# Shaping a nanobody against a Clostridium STAS domain protein

The starting design is a 113-residue nanobody that sits across several strands and loops of its target, a STAS domain-containing protein from Clostridium. All structures and outcomes here are computed rather than measured, so read each binding effect as a prediction.

Target sequence: MFLKDGNYNEFGIEVSFNEFELYLNEISEETITLDIHGIVQTQVTFEQFCWYINEYKHSNKRTLVLEDLTESICSVFIDMKDIKHIIKGVHFYEDSYILILKHNIMYRLIVEY

Starting nanobody: DVQLVESGGGLVQPGGSLRLSCAASESISGILFMAWYRQGPGEQRELVAVIIDERFPFYADSVKGRFTISRDNAKNMVYLLMSNLRPEDTAVYYCNRDRNGPWGQGTQVTVSS

Co-folded model of the target and the binder:
């Protein structure tokens, strides 16, 4: 059976941030490519991936930070309130997670293994 | 409920190009995935390409590098640009949001010398 519940089994599975967090832990220190699509399209590679959440108590703002553990100063900051969907890819998207954000911004996180 | 009308097919020589169009009767802006499928003579319908919103296209291995899926949500249109066509690309082509939806009539693509 190819599809059962809408887009679930063919293209991807929408997951919670908690499930995504488990994945981020699993891929820590791996080589990660982040495809960023917004007003411009670009790609960032983290040779030794790490991540964390900054919490700003006074504003209730939570920011997901994606960065490299090496000597790189390149970091990607994502306001967590802007995340609309987190998709675990299947089939065509099988090696990746896709974040759909407000304002037509999309991130594709790819493990290089 | 969504009616889908495929067009742009035809007879073309190997190495040729065609651009398929899919017109939806309702807004597709809220539909995360749109895809092209094809069905050759005596074969089951197979996935060819899929796109998330207007951003992330993905392709079956057999068409990667030759086909380009795109989507214009404002016009309720999905497109498939086919280049370097081969006889094995001969099929009726269909667009849909997933394999379970109601199908249109499709558009016949025939690649023959």

Numbering is sequential along each chain, with no antibody scheme. The nanobody's F33, A35, L47 and V50 gather around target F11. In CDR2, the second binding loop, I52, F56 and F58 cover a patch that includes target F92, Y93 and M106. The nanobody's Y37 and the backbone of its R99 form hydrogen bonds to target E10.

Each mutant is made from the best design so far, called the parent, and compared with it.

## The aromatic patch around target F11 and Y93

The first mutant is V50A+F58L+R99G. In the parent, V50 touches target F11 and F92, F58 lies against target F92 and Y93, and the R99 backbone bonds to target E10. Introducing these substitutions is expected to lower binding. The mutant has no reliable modelled pose. Trimming two hydrophobic side chains may leave the target's rings poorly covered, but no single substitution can be blamed.

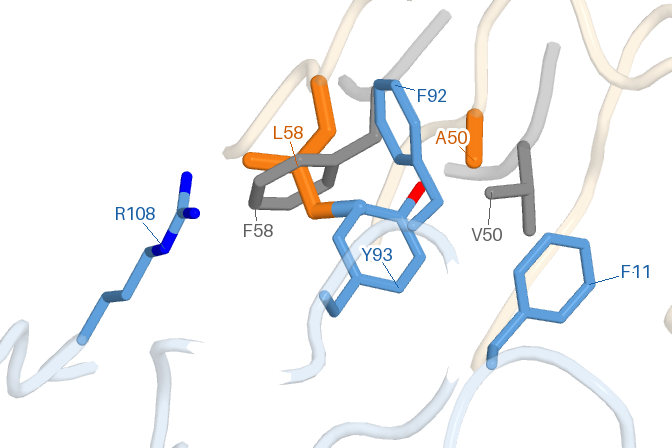
F58L and V50A near target F11, F92, Y93 and R108, with old side chains in gray, new ones in orange and target residues in blue. These views use one predicted model apiece and draw its polar contacts as dashes; some don't hold up in repeat predictions, and the text doesn't count them.

I52F puts a ring in place of an isoleucine that contacts target Y93, I98 and M106. Per the model, it probably impairs recognition of the target. No dependable pose emerges, so there are no contacts to explain why phenylalanine falls short in this parent.

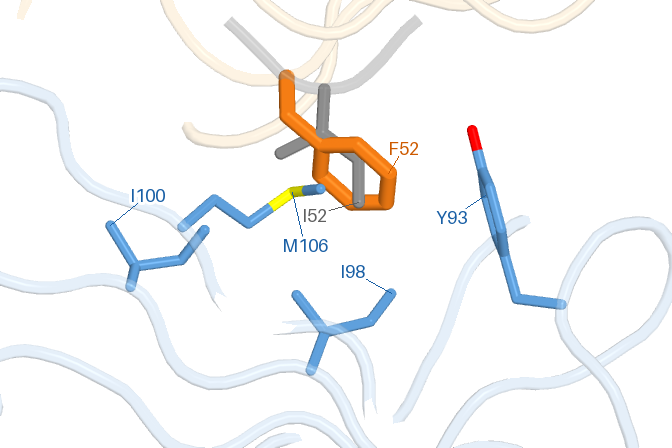
I52F beside target Y93, I98, I100 and M106.

## CDR1 and the edge near target H37

S29A removes a hydroxyl from a CDR1 residue with no consistent target contact. Compared with the parent, it is predicted to preserve affinity. Alanine makes no lasting contact either, which likely explains the indifference. The starting design remains the parent.

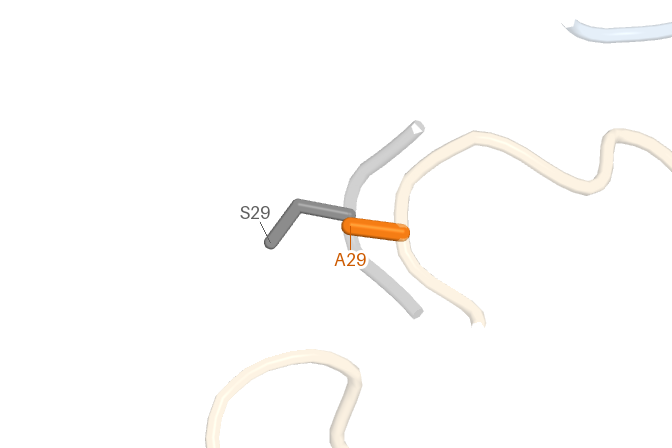
S29A, with no target residue close enough to be drawn.

R55A shortens a CDR2 arginine that only grazes target H37, G38 and N104. Predicted binding after this substitution is stronger, and the mutant becomes the parent. A55 rests against target H37, and the V50 backbone gains a hydrogen bond to target Y93. A methyl group may let the loop settle without the cost of confining a long, charged side chain.

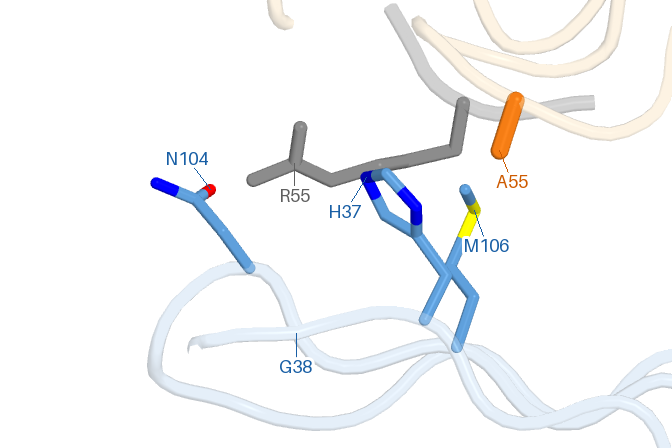
R55A near target H37, G38, N104 and M106.

## The target's N9 to F11 loop

F33H+D98H changes two loops. F33 contacts target F11, G12, I87 and Y93, while D98 leans on target N9. If tested, this mutant should come out far behind the parent. It cannot be placed on the target with confidence. Polar histidine is plausibly a poor stand-in for phenylalanine among hydrophobic neighbours, although D98H may contribute too.

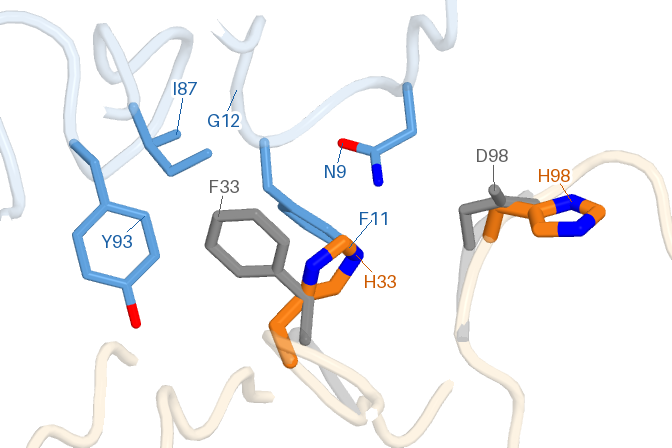
F33H+D98H laid onto the earlier design's pose, with target N9, F11, G12, I87 and Y93.

S29A+R99S pairs the earlier change at noncontacting S29 with replacement of R99, which now forms a salt bridge to target E10. This variant is predicted to bind more strongly, and both substitutions carry forward. A29 still has no steady partner, while S99 hydrogen-bonds to target E10 through both backbone and side chain. Since S29A alone was neutral, R99S is the likelier cause, perhaps because a short polar group holds the glutamate comfortably in this setting.

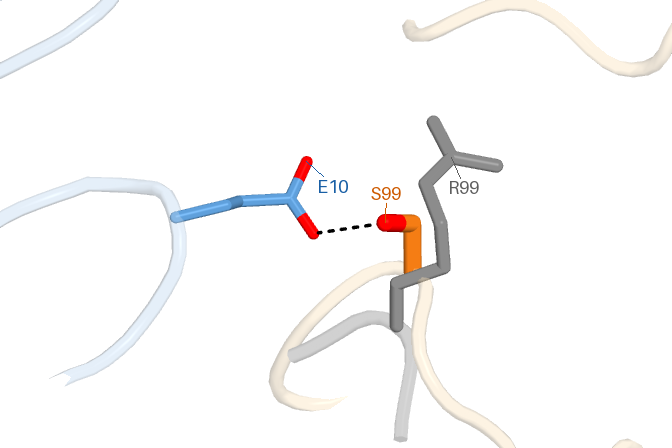
R99S beside target E10.

## Around target F92, K4 and M106

F58V shrinks a side chain that touches target F92, Y93 and R108. Introducing it is predicted to raise binding, making this the new parent. V58 keeps both aromatic partners, and the nanobody's A60 now reaches target F92, although F33 loses target I87. The smaller residue may let this stretch of the nanobody lie closer.

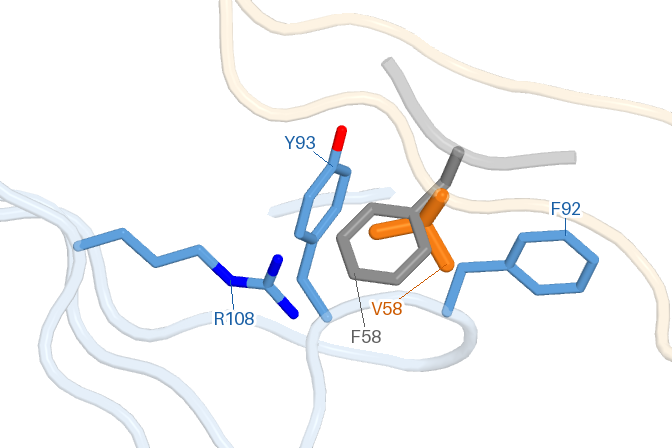
F58V near target F92, Y93 and R108.

G101A adds a methyl group to a CDR3 glycine with no regular target contact. Per the model, it probably leaves recognition intact. A101 just brushes target K4, apparently too lightly to matter, and the substitution is not kept.

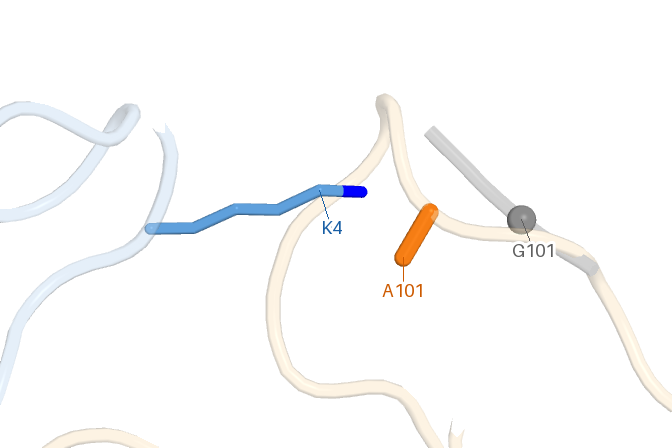
G101A near target K4.

F56I replaces a ring that spans target D35, H37, M106, Y107 and R108, at a position whose backbone bonds to target Y93. Against the parent, it is predicted to reduce affinity sharply. I56 keeps the backbone bond, but its side chain reaches only target H37 and M106. Elsewhere, I52 gains target M106 and A60 loses target F92. Hydrophobicity alone seems insufficient here: a broad, flat ring covers surface that a branched chain cannot.

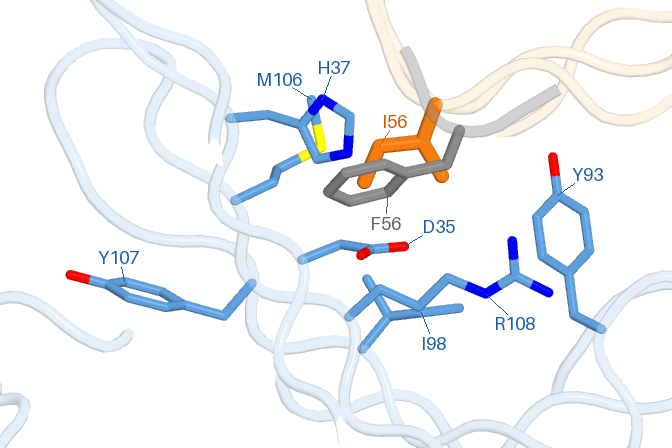
F56I among target D35, H37, Y93, I98, M106, Y107 and R108.

Y59F removes the hydroxyl from a tyrosine in glancing contact with target F92. Computed binding afterward is about the same, and the parent stays. F59 touches that ring just as lightly, suggesting the hydroxyl does little at the interface.

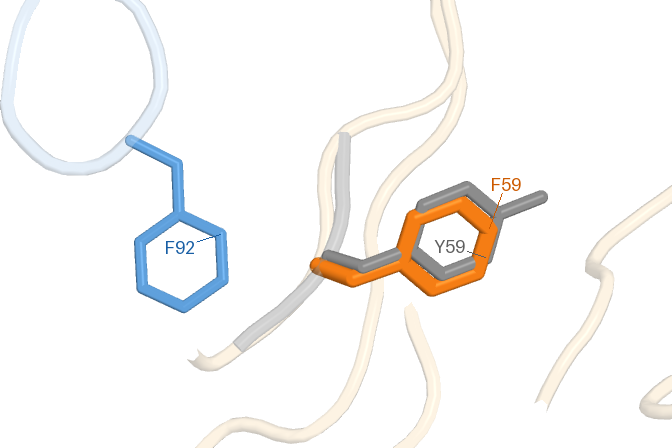
Y59F near target F92.

A35I+V50H enlarges two residues that touch target F11. V50 also contacts target F92 and Y93, with a backbone bond to the latter. If tested, the pair should come out behind the parent. Both new residues keep their partners, and H50 hydrogen-bonds to target Y93, but the pose shifts. L32 trades target F2 for H85, F33 trades target Y93 for I87, and I52 trades target I98 for I100. Added bulk in the centre may push the nanobody out of its preferred seat.

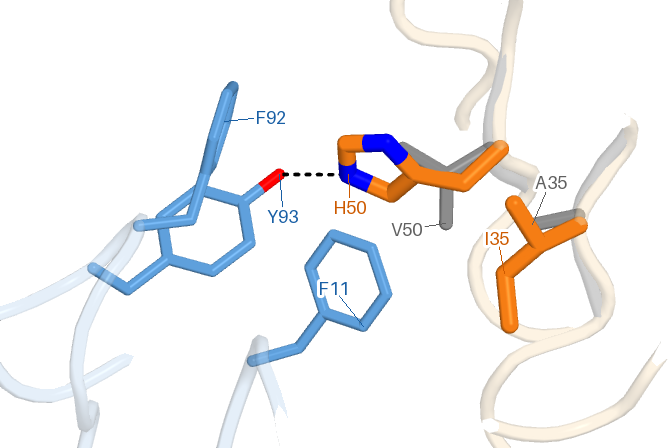
A35I+V50H with target F11, F92 and Y93, the old binder laid onto the new pose.

## CDR2 beside target H37 and N104

A55R+V58F restores two starting residues, where A55 touches target H37 and V58 touches target F92 and Y93. This variant is predicted to bind much less strongly. R55 contacts target H37, N104 and M106 and bonds to the N104 backbone, while F58 keeps the aromatic partners. However, F56 loses target D35 and A60 loses target F92. As the single substitutions suggested, large residues here may make contacts at their neighbours' expense.

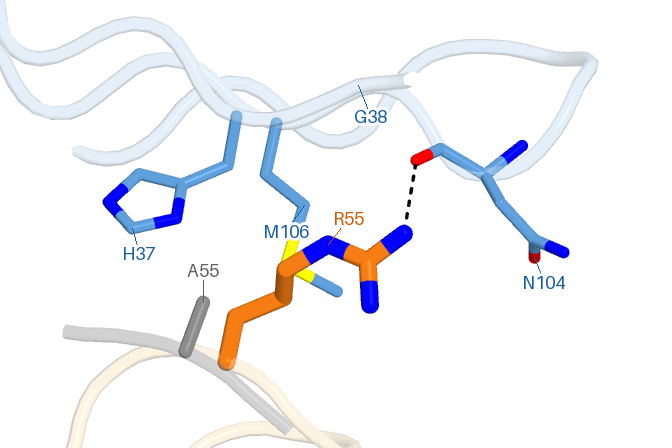
A55R near target H37, G38, N104 and M106.

A55I+S99R changes the alanine against target H37 and the serine bonded to target E10. Introducing the pair is expected to lower binding greatly. I55 meets target N104 instead of H37. R99 keeps the backbone bond and forms a salt bridge with target E10, which the nanobody's Y37 also presses against. Meanwhile, V50 loses its bond to target Y93, D53 loses target M106, and F56 loses target Y107. These CDR2 losses hint at crowding by isoleucine, though the two substitutions are not separated.

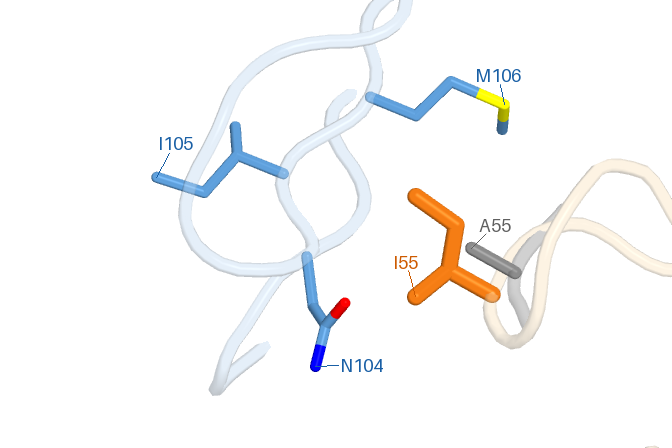
A55I with target N104, I105 and M106, the old binder laid onto the new pose.

## The strand surface at target I98 and its surroundings

In I52F+Y59E+S99R, the outgoing I52 contacts target Y93 and I98, Y59 skims target F92, and S99 bonds to target E10. Per the model, the combination probably enhances recognition, and all three substitutions enter the parent.

F52 lies across target I98, I100 and M106, with a backbone bond to target Y93. E59 remains peripheral, and R99 forms a salt bridge with target E10. L32 gains target M1, F56 gains target I98, and the nanobody's D98 no longer sits close to the like charge of target E10. Fuller hydrophobic coverage and better charge pairing may both help. Yet I52F alone fared worse in the starting design, so its value appears to depend on the surrounding residues.

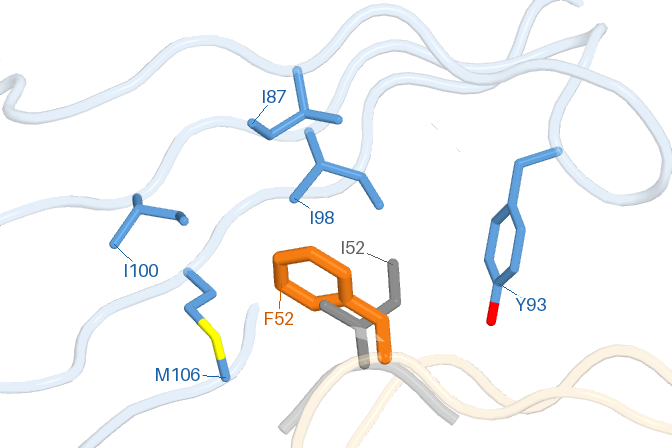
I52F among target I87, Y93, I98, I100 and M106.

F52Y adds a hydroxyl to the ring covering target I98, I100 and M106. Compared with the parent, it is predicted to reduce affinity substantially. Y52 retains those contacts and the backbone bond, but G30 loses its backbone hydrogen bond with target F2, and L32 loses target M1. The hydroxyl may be costly to bury on this nonpolar surface, and may also disturb the target's N-terminal segment.

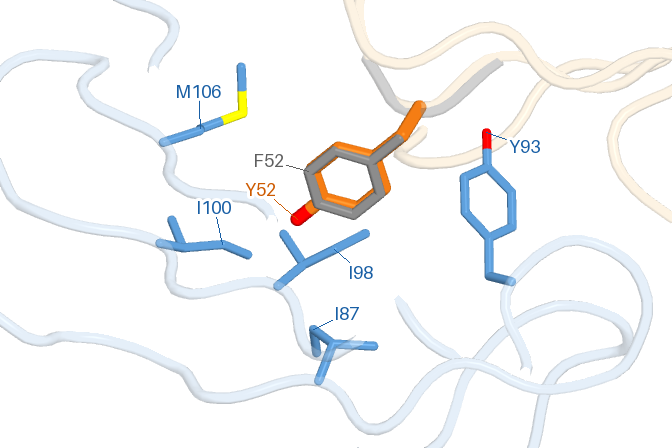
F52Y among target I87, Y93, I98, I100 and M106.

D53R+R97K alters an aspartate touching target M1 and M106 and an arginine touching target K4. Modelled binding after the pair is about the same, so the parent is retained. R53 lies against target I100 and M106, while K97 only grazes target N9 and F11. G30 loses its bond to target F2, F33 loses target L3, and D98 loses its salt bridge to target K4. The contacts do not clearly explain why these losses are tolerated.

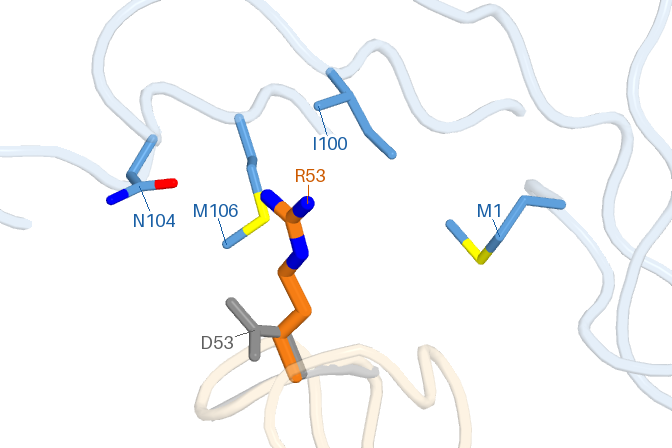
D53R near target M1, I100, N104 and M106.

G30F+F52L+D98Q reaches all three binding loops. G30 pairs backbones with target F2, F52 covers target I98, I100 and M106, and D98 forms a salt bridge with target K4. If tested, this mutant should trail the parent. F30 merely brushes target M1 and F2, as Q98 does target N9 and E10. L52 keeps the backbone bond to target Y93 but covers only target I98, which F56 no longer reaches. Each site gives something up, so any of them could account for the decline.

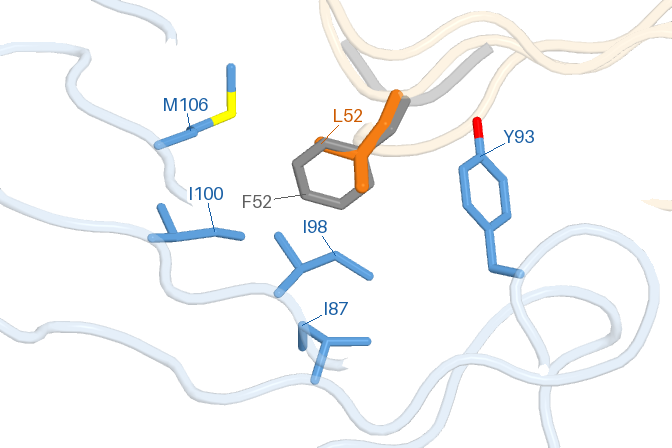
F52L among target I87, Y93, I98, I100 and M106.

A55S adds a hydroxyl to the alanine resting on target H37. The variant is expected to bind less strongly and is not kept. S55 retains the contact and adds a hydrogen bond to that histidine, while D98 gains contact with target E10. These gains do not explain the result, though the new bond may fail to repay the cost of stripping water from serine.

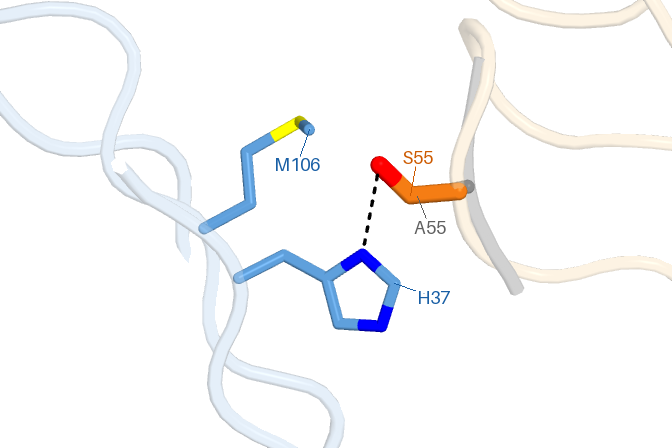
A55S near target H37 and M106.

## The whole interface

The best design overall is the parent established by I52F+Y59E+S99R. Relative to the start, it carries S29A+I52F+R55A+F58V+Y59E, with position 99 back to arginine. It is predicted to bind far better than the starting nanobody, and its interface is modelled with confidence.

Final nanobody: DVQLVESGGGLVQPGGSLRLSCAASESIAGILFMAWYRQGPGEQRELVAVIFDEAFPVEADSVKGRFTISRDNAKNMVYLLMSNLRPEDTAVYYCNRDRNGPWGQGTQVTVSS

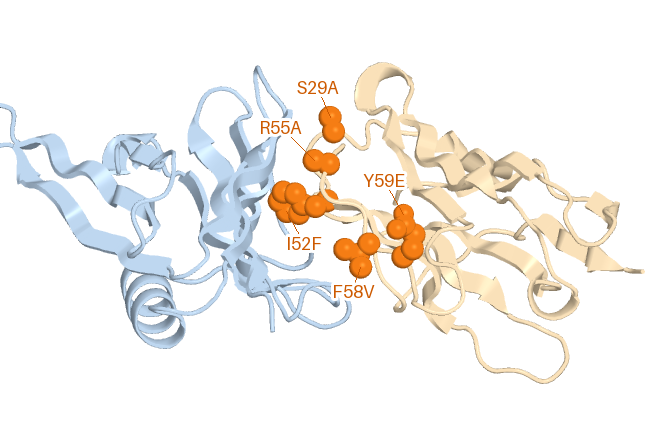
The final complex, with the target in pale blue, the binder in pale orange and side chains that differ from the start as orange spheres.

The predictions favor a closely fitted hydrophobic centre built on three nanobody phenylalanines. F33 meets target F11 and Y93, F56 spreads from target H37 to R108, and F52 covers target I98, I100 and M106, though it is favored only in the later sequence context. Compact residues belong between these rings: A35 and V50 at target F11, A55 at target H37, and V58 at target F92 and Y93.

Polar contacts complete the modelled fit. The CDR2 backbone bonds to target Y93, G30 pairs with target F2, and D98 meets target K4. Target E10 takes hydrogen bonds from the nanobody's Y37 and position 99, where serine or arginine can serve depending on context. Nanobody positions 29, 59 and 101 tolerate the substitutions tried.

The predictions argue against removing the ring at nanobody position 56, adding a hydroxyl to F52 or A55, and placing bulky residues at 55 or 58. Combined mutants also cast doubt on histidine at 33 and extra bulk at 35 and 50. On this target, they favor side chains that fit their own site while letting their neighbours stay in contact.